A nanobody against a DUF6285 domain-containing protein

The target was a DUF6285 domain-containing protein from Alphaproteobacteria, or possibly one domain of it. The site comprised several helical segments and the loops beside them, a surface that mixed alanines and prolines with charged side chains.

Target sequence: MRDQPTAANLLDTALKIYRERLLPLLPAEHRYEALMVANAIAISARQVEAGDAPLEEARRRLAAIYPDDDGSLSDLETRLSSEIRQGAFDQDGPNRDAAFDYLWWRTRAKAAESNPRASQLRG

Starting nanobody (VHH) sequence: QVQLQESGGGLVQPGGSLRLSCAASGFTLGSKNMSWVRQAPGEGREWVSYIVKGSSLTYYARSVKGRFTIARDNVKNTLYLLMDSLKSDDTAVYYCARVDRVAGGLPKYDHWGQGTQVTVSS

A model of the two together, with the target as the first chain:
Amino acid sequence: MRDQPTAANLLDTALKIYRERLLPLLPAEHRYEALMVANAIAISARQVEAGDAPLEEARRRLAAIYPDDDGSLSDLETRLSSEIRQGAFDQDGPNRDAAFDYLWWRTRAKAAESNPRASQLRG
Amino acid sequence: QVQLQESGGGLVQPGGSLRLSCAASGFTLGSKNMSWVRQAPGEGREWVSYIVKGSSLTYYARSVKGRFTIARDNVKNTLYLLMDSLKSDDTAVYYCARVDRVAGGLPKYDHWGQGTQVTVSS
């Protein structure tokens, strides 16, 4: 079996090596700076991993609402907000259900950034 | 060039089951959102079920939720509607339809099949 390293995998590996092999060798007067470097790598790894997956899921869910629109996520969310305010989704239908499903998912995705256990539900 | 052809309709007793098929040609089925839409005698067309391109996301009209299942077979390029617990109110011509765009929050379809008759009667 062969896995290609992702950017997140590479950052996790770099963090592991840094914490386990390099950090203990650094002088005590640089310990705060060294921990800041480790933290920056860890945050970047989480953002790369989380950013790609939530964006892909958002596009998949927005395709349920707007299959004909390949615009940016920002443009699509602006369109969604505007059309909700205009009452476009007041009638029952698949795009109404998809819109509310997206908003519910988006709320839970924000909660999952604060509490990873909330991300166990799969669509 | 795009073609949609439904099959699998028939006469069934209340509580029975049917599986409808929609064979697609001229496009990759998984590249478009697709619907099942039905039309009962003397009534307008009613959306039944919807499946999202490139994913397993599905949606159902409230009248069929829990009884019907939409599914896609990308190898056979075929869309299915599995209908369980059929009621007389489900009697209609069932159409497979390809979503072109969304306007006013509603799907607009650019291609329809010819339809398959489902009749639920005692």

All structures and outcomes here were predicted rather than measured, and real binding may differ. Residues are numbered sequentially along each chain, not by an antibody scheme.

In the starting model, the binder's CDR2 lay along the target helix around A63 and A64 and reached across to target P94 and D101. Binder N33 in CDR1 sat against target P67, framework W47 covered target G93 and P94, and CDR3 met the target around D68 and N95. Each mutant was made from and compared with the reference, meaning the best design so far, initially this starting nanobody.

Y59M+L106H was strongly disfavored by the calculation. Binder Y59 had rested on target P94, D97 and A98 and hydrogen-bonded to D101, whereas binder L106 had only grazed target Q91 and N95. The mutant could not be placed reliably. Losing the tyrosine seemed the likelier cause, but the changes were not separated.

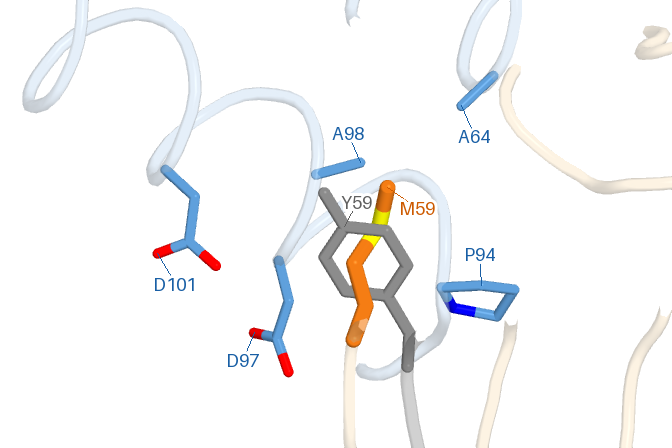
Y59M, with the old side chain in gray, the new one in orange, and target A64, P94, D97, A98 and D101 in blue. Only one of the repeated predictions is pictured each time, with dashes for its possible hydrogen bonds; some don't hold up in repeat predictions, and the text doesn't count them.

Predicted affinity was also much lower for Y59I+G105Y, which had no dependable pose. Isoleucine could not supply the hydrogen bond to target D101. Binder G105 had sat lightly against target A88, F89 and N95, where a tyrosine ring may have lacked room, so either change could have been responsible.

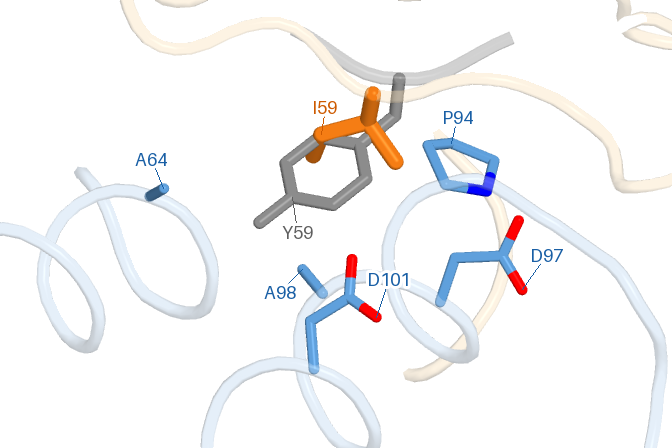
Y59I beside target P94, D97, A98 and D101.

The calculation heavily disfavored D100E+G105E. Binder D100 had merely brushed target D68, and G105 had made little contact, so there were no substantial interactions to lose. No convincing complex emerged. Crowding at position 105, or repulsion from nearby target aspartates, was a possible explanation.

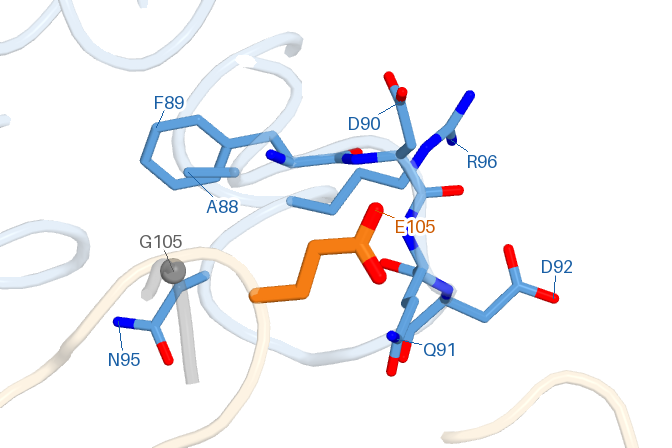
G105E laid onto the reference pose, near target A88, F89, D90, D92 and N95.

With G54Q+L57E, predicted affinity was lower. Binder G54 had just reached target R60, and binder L57 had leaned on target R61. A glutamate might have been expected to pair with these arginines, but no reliable pose supported that idea. Nonpolar contact with the arginine stem may have mattered more than charge, although G54Q could also have contributed.

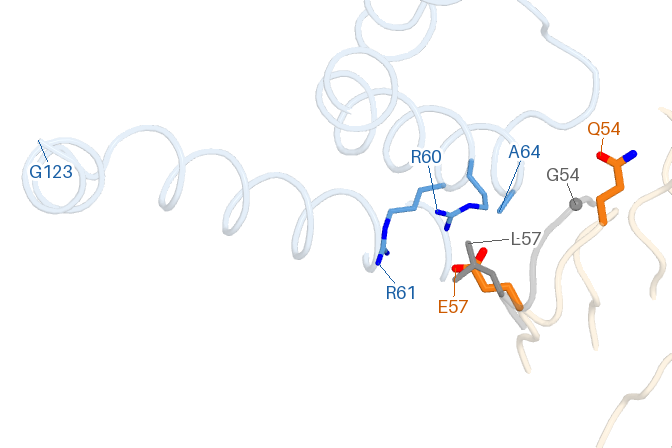
G54Q+L57E near target R60, R61 and A64.

Y59D alone gave much lower predicted affinity, and the nanobody had no well-defined placement. This change isolated position 59. Aspartate removed the ring that had covered target P94, D97 and A98 and brought a negative charge toward target D97 and D101, both plausible costs.

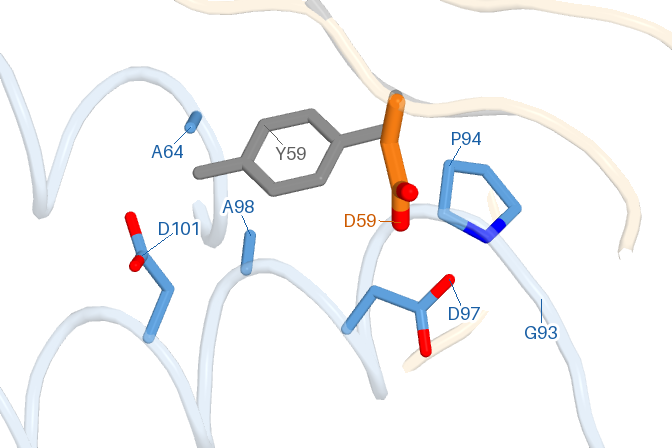
Y59D laid onto the reference pose, with target P94, D97, A98 and D101.

Y50W+Y59F was disfavored by a wide margin. Binder Y50 had hydrogen-bonded to target N95 and the A64 backbone, and binder Y59 to target D101. Both positions stayed aromatic but lost their hydroxyls, and the pose became uncertain. The hydroxyls may have been needed, or tryptophan may have been too large.

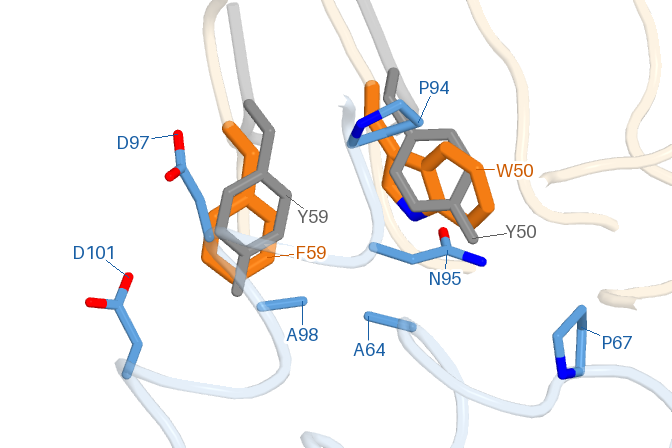
Y50W+Y59F with target A64, P94, N95 and D101.

G104N was favored by the calculation and became the reference. The CDR3 glycine had scarcely reached target A88, whereas asparagine packed against it. Elsewhere, binder K53 lost its packing with target A63, and binder L57 with target R61. The added loop contact may have outweighed those losses, or replacing glycine may have steadied CDR3.

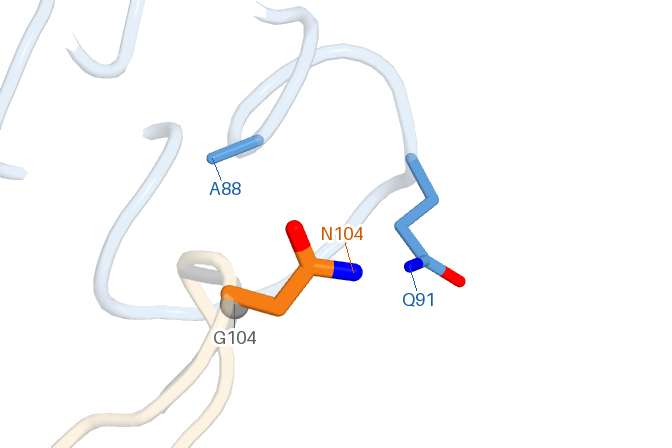
G104N next to target A88 and Q91.

On that background, N33I lowered predicted affinity sharply. Binder N33 had hydrogen-bonded to the backbone of target A63 and rested on P67, and the mutant had no trustworthy pose. Isoleucine, similar in size but branched and nonpolar, presumably left that backbone group without its partner.

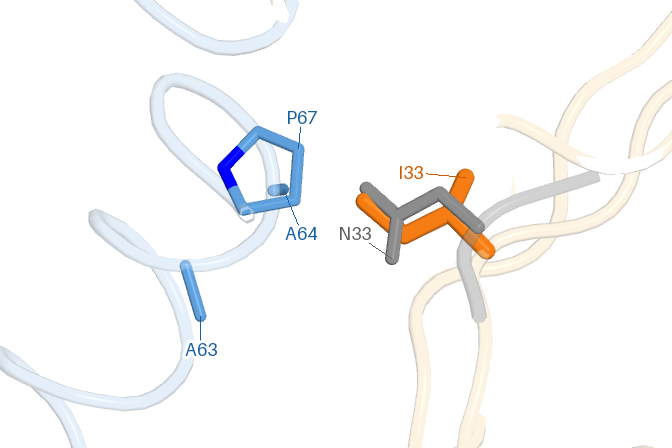
N33I facing target A63, A64 and P67.

The calculation disfavored S55T. Binder S55 had packed against target R60, but threonine kept no consistent contact. Packing was also lost between binder V102 and target Y66, and between binder N104 and target A88. The extra methyl group in CDR2 may therefore have shifted how the whole nanobody sat.

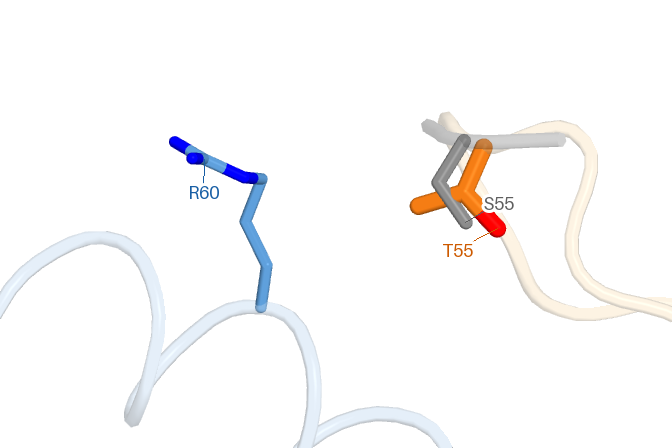
S55T beside target R60.

G105L had far lower predicted affinity than the reference. The glycine had lain at the edge of contact with target A88, F89 and N95, and leucine gave no reliable complex. As with tyrosine and glutamate earlier, a side chain may not have fitted, or the loop may have needed a backbone conformation that suited glycine.

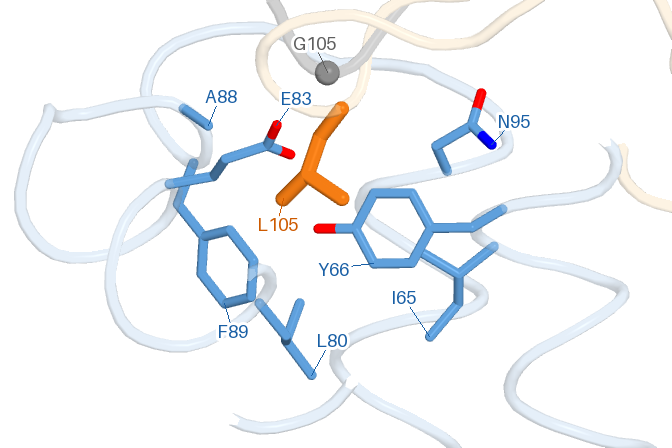
G105L among target Y66, E83, A88, F89 and N95.

Y50N+V102I was strongly disfavored. Asparagine was probably too short to bridge target A64 and N95 as binder Y50 had. Binder V102 had nestled against target Y66, P67 and N95, with backbone hydrogen bonds to D68 and R79, and isoleucine added bulk there. Neither change was tested alone, and the mutant's pose was too uncertain to interpret.

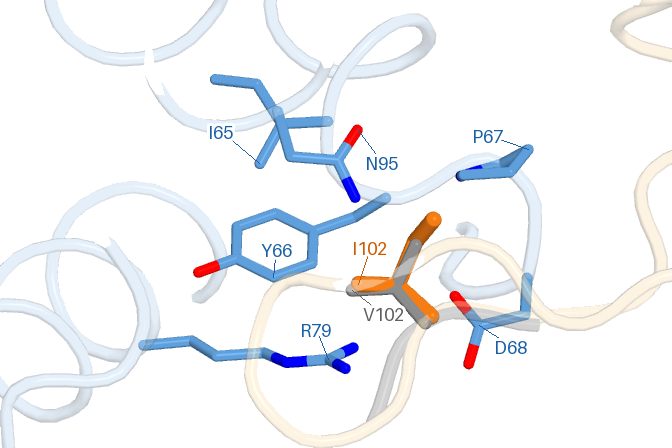
V102I with target Y66, P67, D68, R79 and N95.

Predicted affinity was higher for V102Q+L106Q, and both changes joined G104N in the reference. Binder Q102 gave up valine's contacts with target Y66, P67, D68 and R79, instead hydrogen-bonding to E83 and lying against F89 and N95. Binder Q106, like the leucine, only skimmed target Q91, D92 and N95. Binder L57 regained target R61 and binder P107 picked up target N95, while binder N104 lost its packing with target A88. A long amide reaching a carboxylate was an attractive explanation, but the gain belonged to the pair.

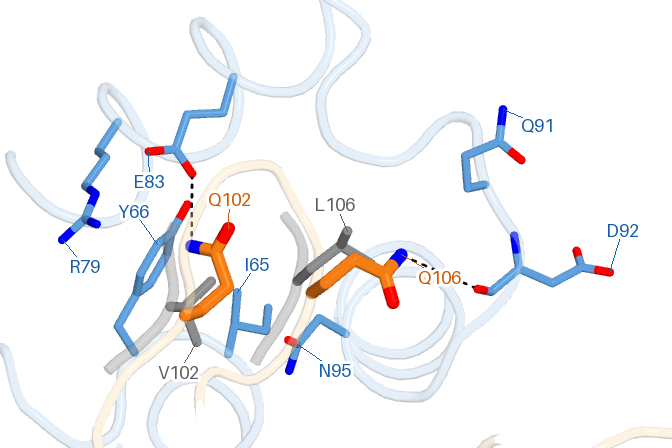
V102Q+L106Q with target Y66, R79, E83, Q91, D92 and N95.

G30N+L57I was favored and was carried forward as well. Binder position 30 made no lasting target contact before or after. Binder I57 lay against both R60 and R61 of the target, where leucine had engaged only R61. Its branched shape may have suited the arginine stems, though an indirect effect of N30 could not be excluded.

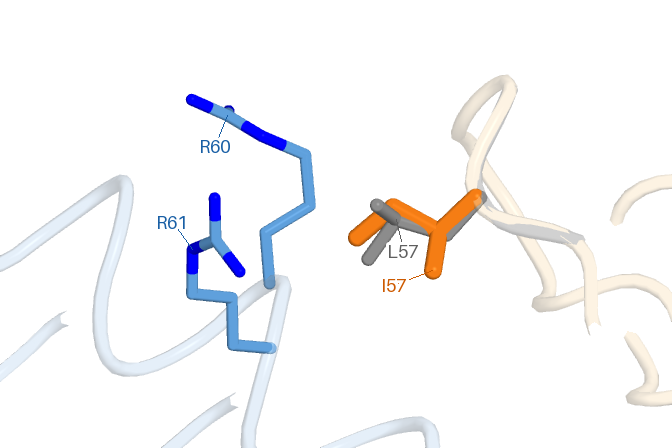
L57I alongside target R60 and R61.

For N33I+Q106V, predicted affinity fell steeply, and no clear binding mode remained. In the reference, binder Q106 by now hydrogen-bonded to the backbone of target D92, as binder N33 did to that of target A63. Neither nonpolar side chain could make such a bond. N33I had already been costly alone, so the share due to valine was unknown.

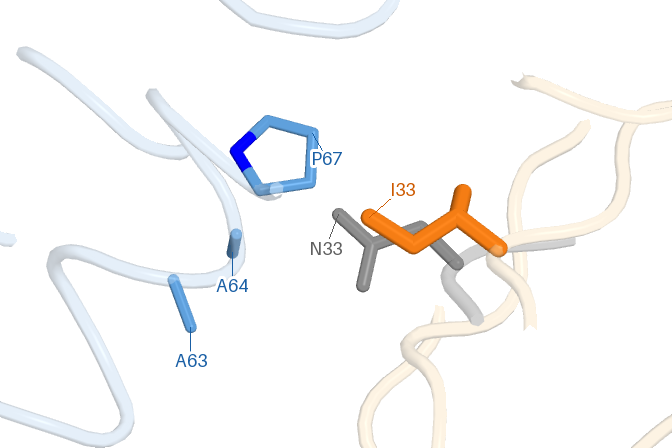
N33I near target A63, A64 and P67.

Y59L+N104R was heavily disfavored and could not be positioned with confidence. Leucine lacked the ring and hydroxyl with which binder Y59 had engaged target D97, A98 and D101. Binder N104 had been only marginally in touch with target A88. The result matched the other replacements of Y59, without revealing the effect of arginine.

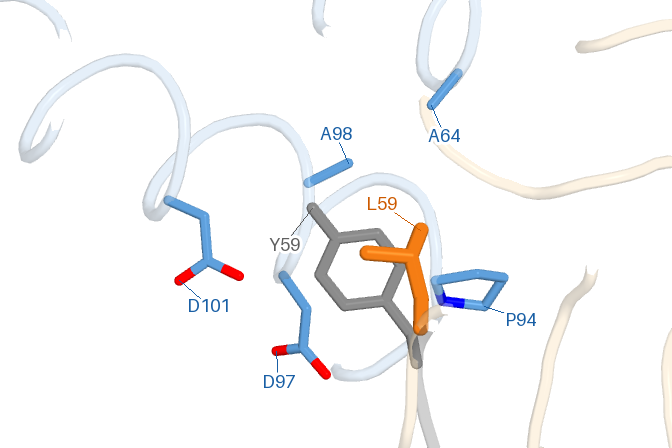
Y59L with target P94, D97, A98 and D101.

Much lower predicted affinity followed from Q102N+G105I, again without a secure pose. Asparagine, a methylene shorter than glutamine, may have fallen short of target E83. Isoleucine meanwhile put bulk close to target A88, F89, N95 and R96, at a binder position where leucine alone had been strongly disfavored.

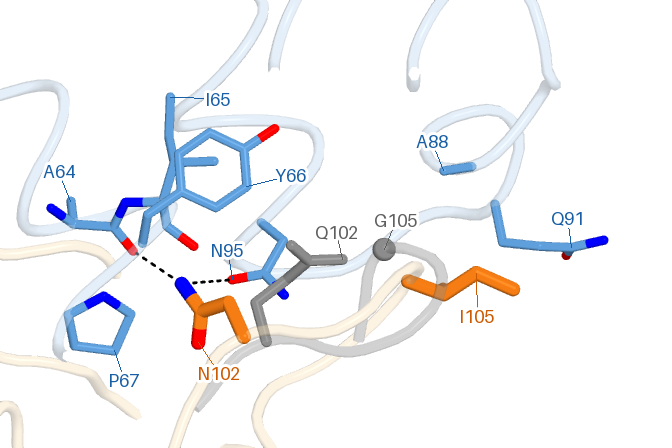
Q102N+G105I near target Y66, P67, A88 and N95.

The calculation strongly disfavored S55I. Isoleucine packed against target R60, which serine only brushed in this reference, but binder I57 lost R60 and binder V52 lost target A63. As with threonine, a branched side chain here seemed to disturb contacts elsewhere, although these losses did not obviously explain so large a drop.

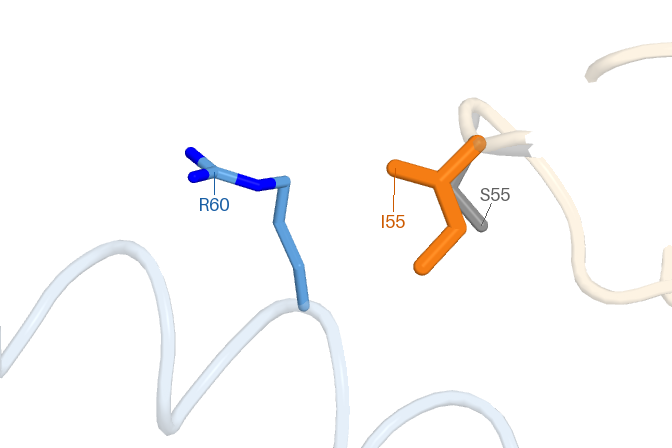
S55I next to target R60.

N33Y+Q106N gave far lower predicted affinity and no credible pose. Tyrosine was probably too large to reproduce the bond from binder N33 to the target A63 backbone, and asparagine at 106 may have been too short to reach the target D92 backbone. Their contributions could not be separated.

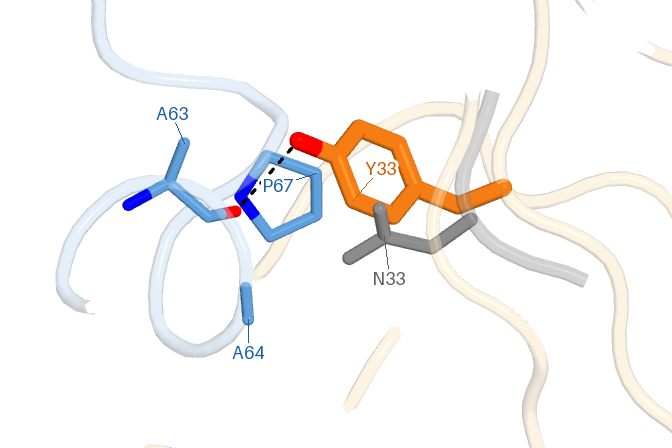
N33Y facing target A63, A64 and P67.

The best design overall was G30N+L57I+V102Q+G104N+L106Q. Its predicted affinity was much higher than that of the starting nanobody, and its interface was modelled with moderate confidence.

Final sequence: QVQLQESGGGLVQPGGSLRLSCAASGFTLNSKNMSWVRQAPGEGREWVSYIVKGSSITYYARSVKGRFTIARDNVKNTLYLLMDSLKSDDTAVYYCARVDRQANGQPKYDHWGQGTQVTVSS

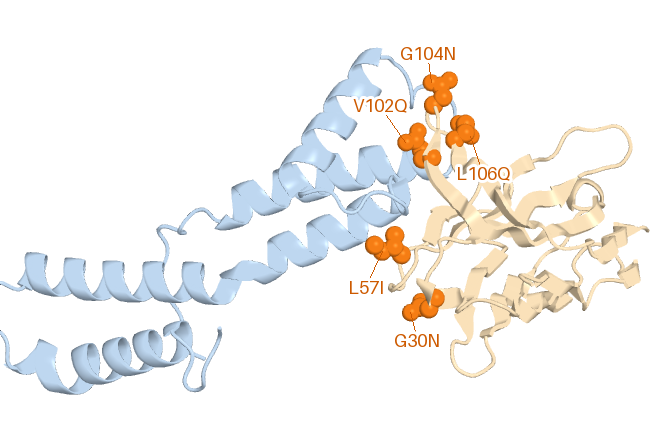
The whole final complex, with the target in pale blue, the binder in pale orange and the side chains that differ from the start as orange spheres.

Taken together, the predictions favored a binder that combined packing with well-placed hydrogen bonds. At its center were a small amide at 33 for the target A63 backbone, tyrosine at 50 for target A64, P94 and N95, and tyrosine at 59 for target D97, A98 and D101. Binder W47, V52, K53, R101 and P107 also contacted the target but were never varied. Around these, the favored design had isoleucine at 57 against target R60 and R61, and glutamines at 102 and 106 long enough to reach target E83 and the D92 backbone, though each arrived as part of a pair. Asparagine at 104 was favored on its own, even though its packing with target A88 later faded.

The predictions argued against replacing binder N33, Y50 or Y59, with the clearest evidence at 33 and 59, where single changes were tested. They also disfavored branched residues in place of binder S55 and every mutant that replaced G105. Those two positions made little contact in the best design, yet the calculation preferred both to stay small.